A nanobody against an ABC transporter substrate-binding protein

A phenylalanine on a loop just past a short strand is the most distinctive residue of the site on this target, an ABC transporter substrate-binding protein from Pseudomonadota. All structures and binding effects described here were computed, and none was measured in a laboratory.

Target: FSSAYAPFYLAVCGPAEAPIATLEDLKGKTISVTRGAIEDIELSKVAPEGVTIKRFEDNNSTIAAYLAGQVDLIASGNVVMVAISEKNPKRVPALKVKLKDSPVYVGVN

Starting nanobody: QVQLVETGGGLVQAGGSLRLSCAASGNTSNIILMGWYRQAPGKQRELVAAITSRGRTFYADSVQGRFTISRDNAKNAVYLQMNSLTPEDTAVYFCNALGFIGEPTWELGQYWGQGTQVTVSS

In silico complex, binder last:
Amino acid sequence: FSSAYAPFYLAVCGPAEAPIATLEDLKGKTISVTRGAIEDIELSKVAPEGVTIKRFEDNNSTIAAYLAGQVDLIASGNVVMVAISEKNPKRVPALKVKLKDSPVYVGVN
Amino acid sequence: QVQLVETGGGLVQAGGSLRLSCAASGNTSNIILMGWYRQAPGKQRELVAAITSRGRTFYADSVQGRFTISRDNAKNAVYLQMNSLTPEDTAVYFCNALGFIGEPTWELGQYWGQGTQVTVSS
């Protein structure tokens, strides 16, 4: 009997039915990130031309924009995205493209 | 509002074990994620382990295989079993929770405990 276990990673996430598997599939999409966060930095390094990065001032706004349908995709950490997905929101943020393995998640007060 | 109370910290020799406990009280029904962060002197507070309301667990690479996070849903409590401790594990450990807090229903609140000191001597 093994327990499910997942390491930390950062990813672009979006609707399960969206046909996105590679960085090139991001072309033409709008992706929310938190300004200055590691997701913003890592996505900006690799985003192909034609991606619109919408930067929000905090994580709540970044997540709310995705869940409300204001953007196509979200760049965020797997831990929070899995926790949100368990609540079965209208727009479950499924893994699309991994950005970084094993980030250090920094907590802020 | 949610209040988090940590217990179980202390002094332990390298190679030893400790178990941390975090009890959540207040409006706990909307908590989606609980976990443990740690902060060593002069360093940023970093996530160590997390567990979702359904029991999915996540670990930092530095603690994987040595630490186990678990929860007791009836008590709204989360535990961190820390084995094979080294001096690098010395830090203040903070319990953390995320939960949905109101209108719009997608707004997340974050809650912190006061922290418990873990000191691992060589």
């Amino acid at each position: 009997f093994s327990s499910a276990y997942a390491p930390f990673y950062l990813a672009v996430c979006g609707p399960a039915e969206a046909p996105i598997a590679t960085l090139e599939d991001l072309k033409g999409k709008t992706i929310s990130v938190t300004r200055g966060a590691i997701e913003d930095i890592e996505l900006s390094k690799v985003a192909p031309e034609g991606v619109t990065i919408k930067r929000f001032e905090d994580n709540n706004s970044t997540i709310a924009a995705y869940l409300a349908g204001q953007v196509d995709l979200i760049a965020s950490g797997n831990v929070v995205m899995v926790a949100i997905s368990e609540k079965n929101p209208k727009r479950v943020p499924a893994l699309k493209v991994k950005l970084k393995d094993s980030p250090v998640y920094v907590g802020v007060n | 509002q949610v209040q988090l109370v940590e217990t179980g910290g202390g002094l332990v020799q390298a190679g030893g074990s400790l178990r941390l406990s975090c009890a959540a009280s207040g409006n706990t029904s909307n908590i989606i994620l609980m976990g443990w962060y740690r902060q060593a002197p002069g360093k940023q507070r970093e996530l160590v382990a997390a567990i979702t309301s359904r029991g999915r667990t996540f670990y930092a690479d530095s603690v994987q295989g040595r630490f186990t996070i678990s929860r007791d849903n009836a008590k709204n409590a989360v535990y961190l079993q820390m084995n094979s401790l080294t001096p690098e594990d010395t830090a203040v450990y903070f319990c953390n929770a995320l939960g949905f807090i109101g209108e719009p229903t997608w707004e997340l609140g974050q809650y912190w405990g006061q922290g418990t000191q873990v000191t691992v001597s060589s």

Numbering is sequential along each chain, with no antibody scheme applied. At the start, target Phe8 lay against the binder's Leu47, Phe58 and Ala60. CDR1 and CDR2 covered the target helix running from Val79 to Lys87, while CDR3 reached target Asn60, Ile63 and Leu67. Each variant was built on the incumbent, the best design so far, and compared with it.

1. Arg54Lys + Glu107Arg. In CDR2, Arg54 lay against target Glu86 and hydrogen-bonded to it through its own backbone; Glu107 in CDR3 grazed target Asn60. Predicted affinity was higher, and this variant became the incumbent. Lys54 bonded to the Glu86 backbone, keeping a positive charge beside that acid, while Arg107 remained peripheral. Either mutation could have been responsible.

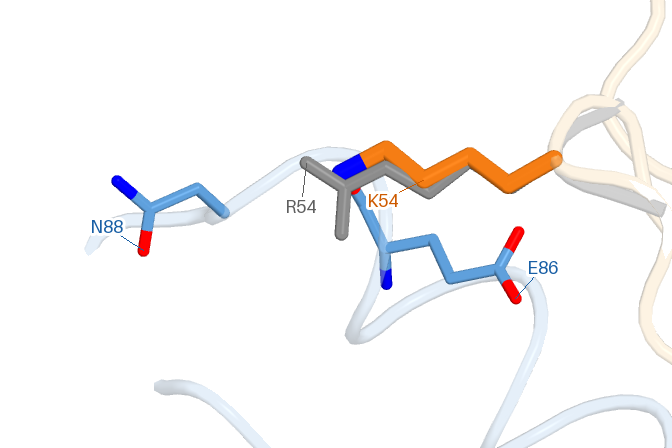
Arg54Lys near target Glu86 and Asn88, with the old side chain gray, the new one orange and target residues blue. Throughout, dashed lines are the polar contacts of just the one model drawn; the text goes by what most predictions agree on, which may be fewer bonds.

2. Thr52Lys + Phe58Val. Both sit in CDR2, where Thr52 touched target Ala83 and hydrogen-bonded to Glu86, and Phe58 covered target Phe8, Val79 and Val82. This was a far poorer predicted binder. The pose shifted, both new side chains landed on Phe8, and binder Leu33 left the helix. A long lysine may not have fitted the threonine's niche.

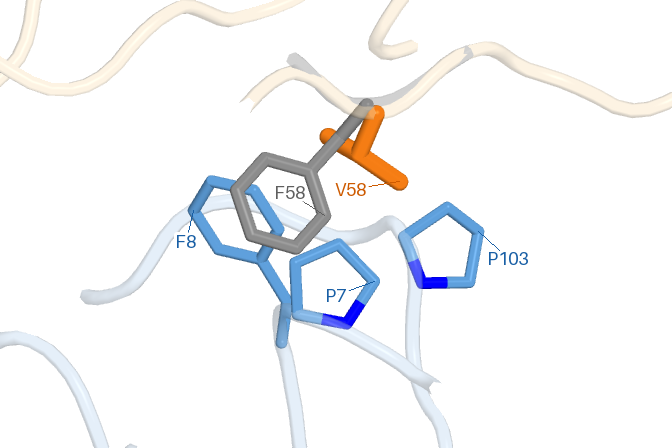
Phe58Val with target Pro7, Phe8 and Pro103, the old binder superimposed on the new pose.

3. Ser53Trp + Phe100Gln. Ser53 in CDR2 brushed target Glu86 and Lys87, and Phe100 in CDR3 rested on Lys87. Predicted affinity fell. Trp53 reached Lys87, but Gln100 hardly did, and binder Lys54 lost its bond to the Glu86 backbone. The new ring perhaps compensated poorly for the old one along the lysine's aliphatic stem.

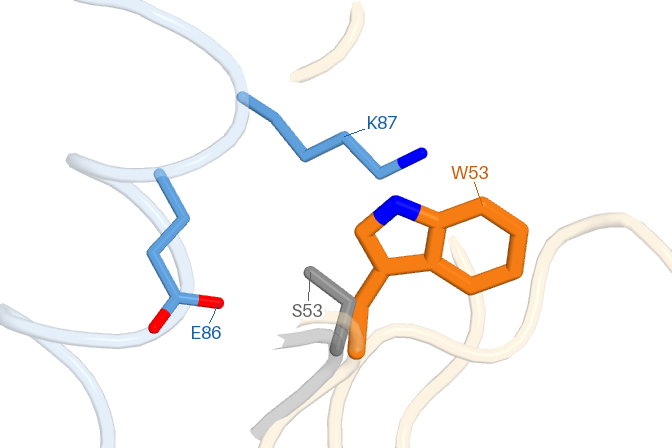
Ser53Trp beside target Glu86 and Lys87.

4. Leu33Ile + Lys54Arg. Leu33 in CDR1 sat on target Val79 and Ala83, and Lys54 bonded to the Glu86 backbone. The variant was a poorer predicted binder. Ile33 added target Val80, which binder Leu98 lost, and Arg54 still bonded to Glu86. These contacts do not explain the decline.

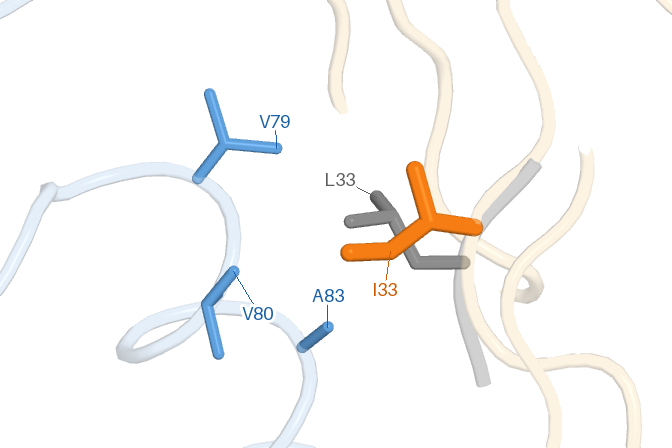
Leu33Ile against target Val79, Val80 and Ala83.

5. Arg56Tyr + Phe58Leu. Arg56 in CDR2 leaned on target Val82, alongside Phe58 in its hydrophobic patch. Predicted affinity was much lower. In a shifted pose, Tyr56 met target Ala6, Leu58 retained only Phe8, and binder Leu33 and Thr52 lost Ala83. Parting from the helix probably accounted for much of the cost.

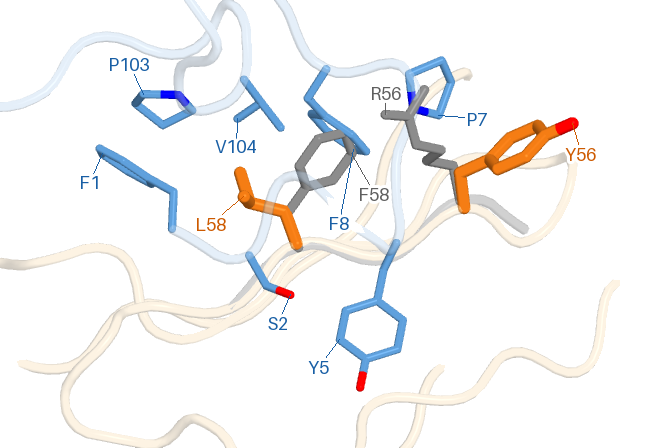
Phe58Leu + Arg56Tyr with target Tyr5, Pro7, Phe8, Pro103 and Val104, the old binder superimposed on the new pose.

6. Thr57Ser + Phe58Ile. Thr57 in CDR2 had no persistent target contact in the incumbent, whereas Phe58 bridged target Phe8 and the helix. The result was a far poorer predicted binder. It could not be placed on the target with confidence, so no lost contact could be singled out.

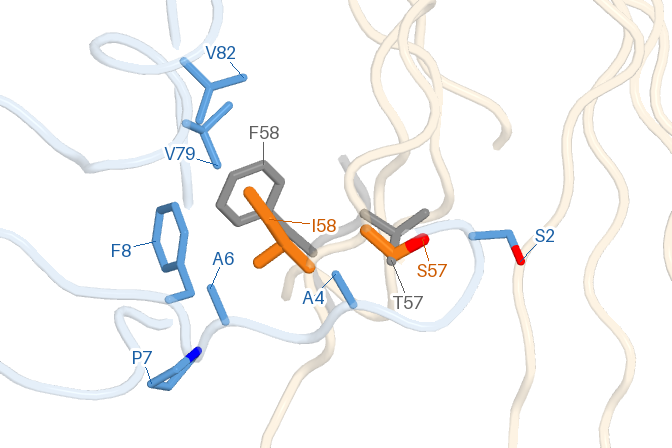
Phe58Ile + Thr57Ser near target Ala4, Ala6, Phe8, Val79 and Val82.

7. Ile32Val + Leu33Tyr. In CDR1, Ile32 touched target Ala83, Ile84 and Lys87, and Leu33 touched Val79 and Ala83. Predicted affinity dropped. The shorter Val32 lost Ile84, and Tyr33 merely kept the leucine's partners. A bulky, polar-tipped ring may have suited these small aliphatic residues less well.

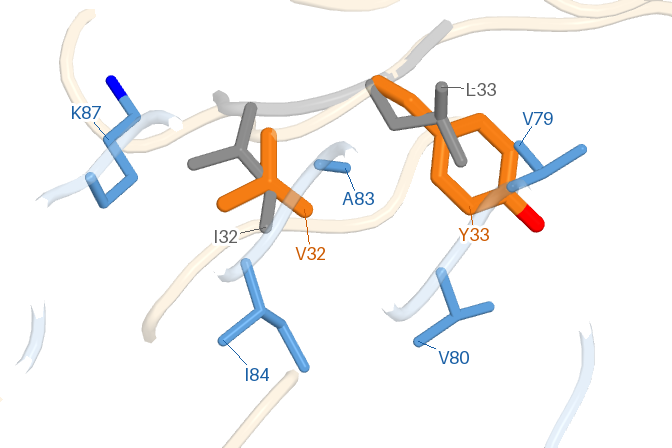
Leu33Tyr + Ile32Val along target Val79, Val80, Ala83, Ile84 and Lys87.

8. Ile51Gln + Thr57Tyr. Neither CDR2 residue had held a steady contact with the target. Predicted affinity fell sharply. The binder moved, with Tyr57 lying along target Gly107, Val108 and Asn109 and Gln51 just reaching Asn109. These contacts apparently could not replace those lost at target Ala83 and between binder Ala60 and target Phe8.

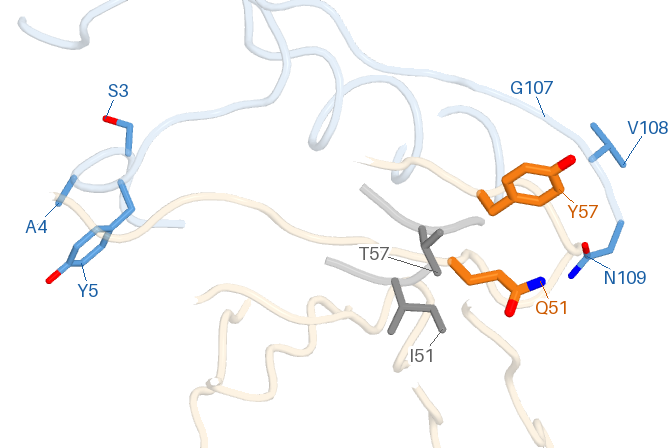
Thr57Tyr + Ile51Gln with target Ser3 to Tyr5 and Gly107 to Asn109.

9. Gly55Ala + Arg56Phe. Gly55 in CDR2 had no lasting target contact, and Arg56 touched target Val82. Predicted affinity was essentially unchanged, and the incumbent stayed. Ala55 remained free, while Phe56 lay on target Ala6. Binder Ser53 gained a bond to Glu86 as Lys54 lost one, possibly an even trade. A ring at 56 was thus tolerable, which cast suspicion on Phe58Leu in variant 5.

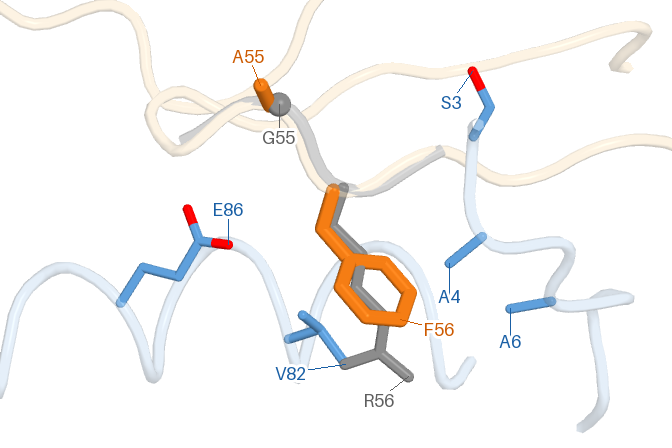
Arg56Phe + Gly55Ala near target Ala4, Ala6, Val82 and Glu86.

10. Leu33Tyr + Gly55Ala. Leu33 lay on target Val79 and Ala83, while Gly55 stood clear. This was a poorer predicted binder. Tyr33 kept both contacts, but binder Lys54 lost its bond to the Glu86 backbone. Since Gly55Ala had been part of a neutral pair and Leu33Tyr had now appeared in two declines, the tyrosine was the likelier cause.

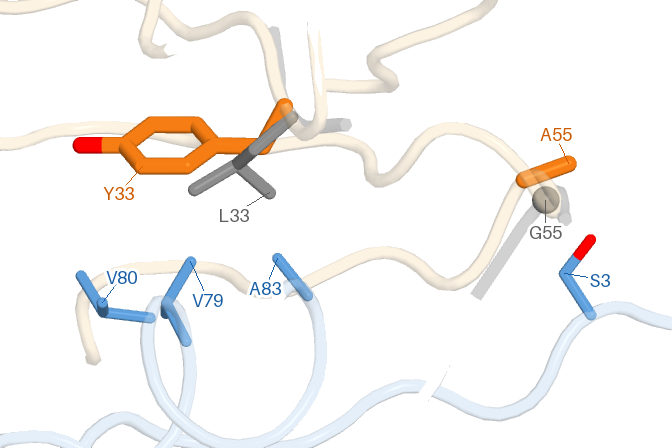
Leu33Tyr + Gly55Ala with target Ser3, Val79, Val80 and Ala83.

11. Arg107His + Leu108Tyr. In CDR3, Arg107 skimmed target Asn60, while Leu108 bonded to Asn60 through its backbone and touched target Ile84. Predicted affinity held about level, leaving the incumbent in place. His107 stayed marginal, and Tyr108 exchanged Ile84 for Asn59, Asn60 and Ile63. The backbone bond survived and may have mattered more than the side chain.

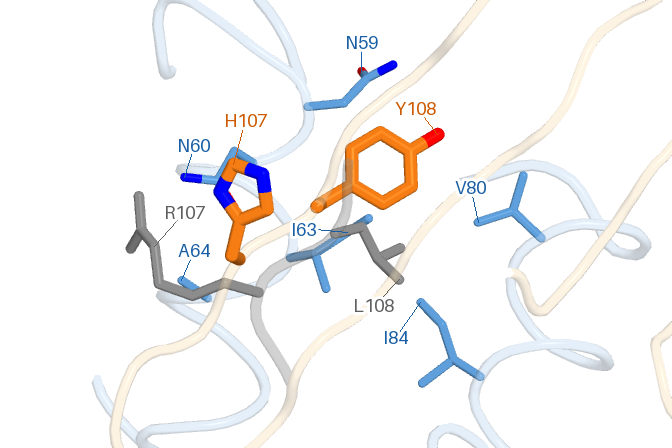
Leu108Tyr + Arg107His near target Asn59, Asn60, Ile63 and Ile84.

12. Ile32Leu + Thr57Pro. Ile32 spanned target Ala83, Ile84 and Lys87; Thr57 had no regular partner. Predicted affinity was lower. Leu32 retained only Ala83, and Pro57 scarcely met target Ala4 and Ala6. Isoleucine's shape probably fitted the helix better, and proline lacks the amide hydrogen for pairing with a strand edge.

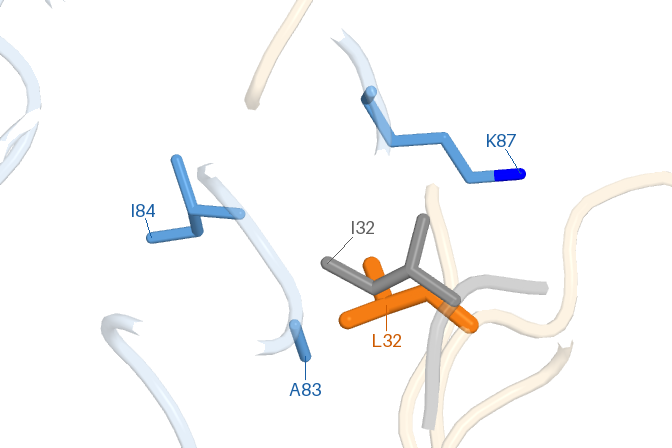
Ile32Leu beside target Ala83, Ile84 and Lys87.

13. Thr57Val + Leu98Trp. Thr57 lacked a stable contact, and Leu98 in CDR3 touched target Val80. The pair made a poorer predicted binder. Val57 reached target Tyr5, and Trp98 added Asn59 and Ile63, so the contacts gave no clear explanation. Losing the threonine hydroxyl or accommodating the large indole may have carried a cost.

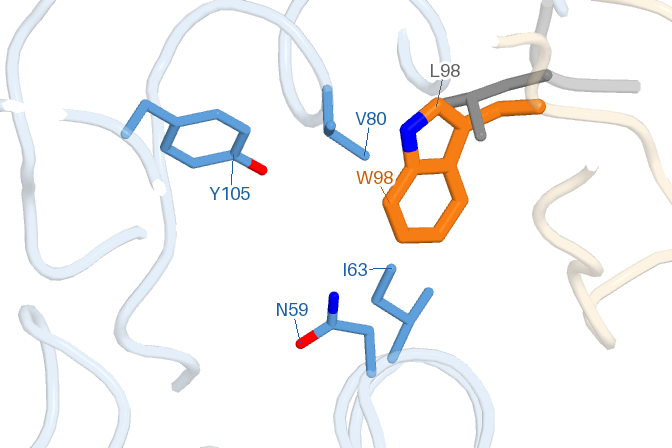
Leu98Trp among target Asn59, Ile63, Val80 and Tyr105.

14. Thr52Ser + Phe100Tyr. Thr52 pressed on target Ala83 and Glu86 and bonded to the latter; Phe100 lay on target Lys87. Predicted affinity declined. Tyr100 kept Lys87, while Ser52 kept the hydrogen bond but lost the packing. The missing methyl group was a plausible cause, though it was not tested alone.

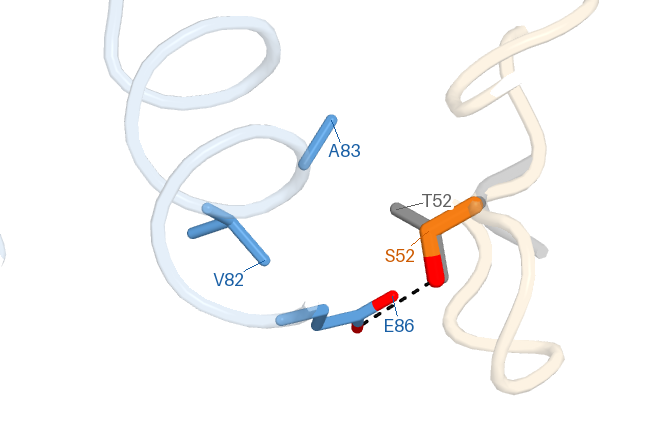
Thr52Ser near target Val82, Ala83 and Glu86.

15. Phe58Ala + Leu108Phe. Phe58 covered target Phe8, Val79 and Val82, and Leu108 met target Ile84 and Asn60. Predicted affinity barely moved, and the incumbent was retained. Ala58 touched Ala6 and Phe8, while Phe108 kept the backbone bond and lay against Asn60 and Ile63. The ring at 58 was therefore not indispensable. Phe108 may have compensated, or the earlier losses may have reflected branched side chains at 58 or their partner mutations.

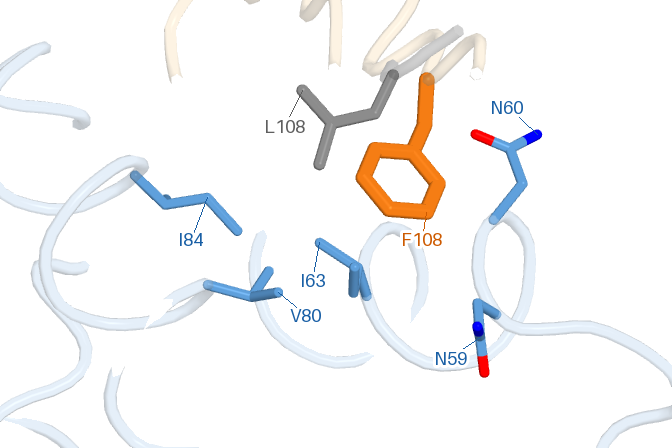
Leu108Phe near target Asn59, Asn60, Ile63, Val80 and Ile84.

16. Ala50Met + Gly102Asp. Ala50 in CDR2 only just reached target Val79, and Gly102 in CDR3 had no steady contact. This was a better predicted binder and became the incumbent. Met50 packed against target Phe8 and Val79, while Asp102 stayed off the target. The flexible methionine probably filled spare hydrophobic space, although an indirect contribution from Asp102 could not be excluded.

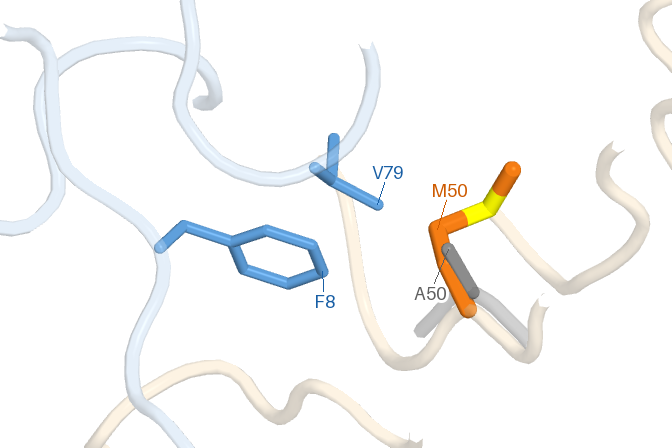
Ala50Met with target Phe8 and Val79.

The best design overall was variant 16, carrying Ala50Met + Arg54Lys + Gly102Asp + Glu107Arg. Its predicted affinity was much higher than the starting nanobody's, and its interface was modelled with confidence.

Final nanobody: QVQLVETGGGLVQAGGSLRLSCAASGNTSNIILMGWYRQAPGKQRELVAMITSKGRTFYADSVQGRFTISRDNAKNAVYLQMNSLTPEDTAVYFCNALGFIDEPTWRLGQYWGQGTQVTVSS

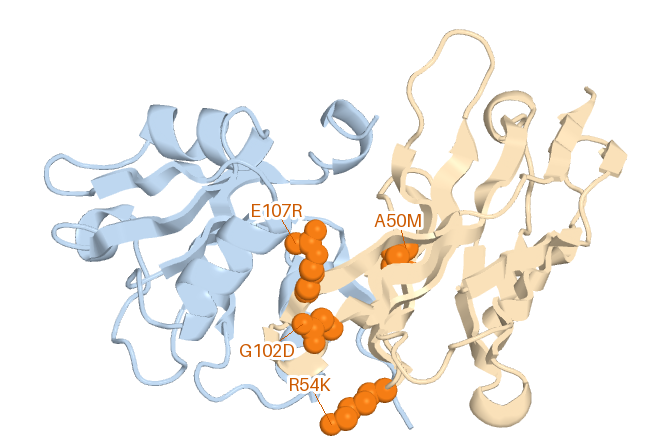
The final complex, with the target pale blue, the binder pale orange and side chains that differ from the start as orange spheres.

The predictions favored a binder that held target Phe8 and the neighboring helix together. Hydrophobic side chains at binder positions 47, 50 and 58 covered Phe8, with methionine at 50 also reaching Val79. On the helix, the preferred set was Ile32 and Leu33 over target Ala83, Thr52 and Lys54 at Glu86, and Phe100 and Trp106 against Lys87. Backbone hydrogen bonds completed the final interface, from binder Thr57 and Tyr59 to target Ala6 and from binder Leu108 to target Asn60.

Positions 55, 56, 107 and 108 appeared more permissive. The predictions argued against replacing Ile32, Leu33, Thr52, Thr57 or Phe100, and against valine, leucine or isoleucine at 58, though all were tested only in pairs. Above all, they disfavored new contacts gained by pulling the binder off the helix around target Ala83.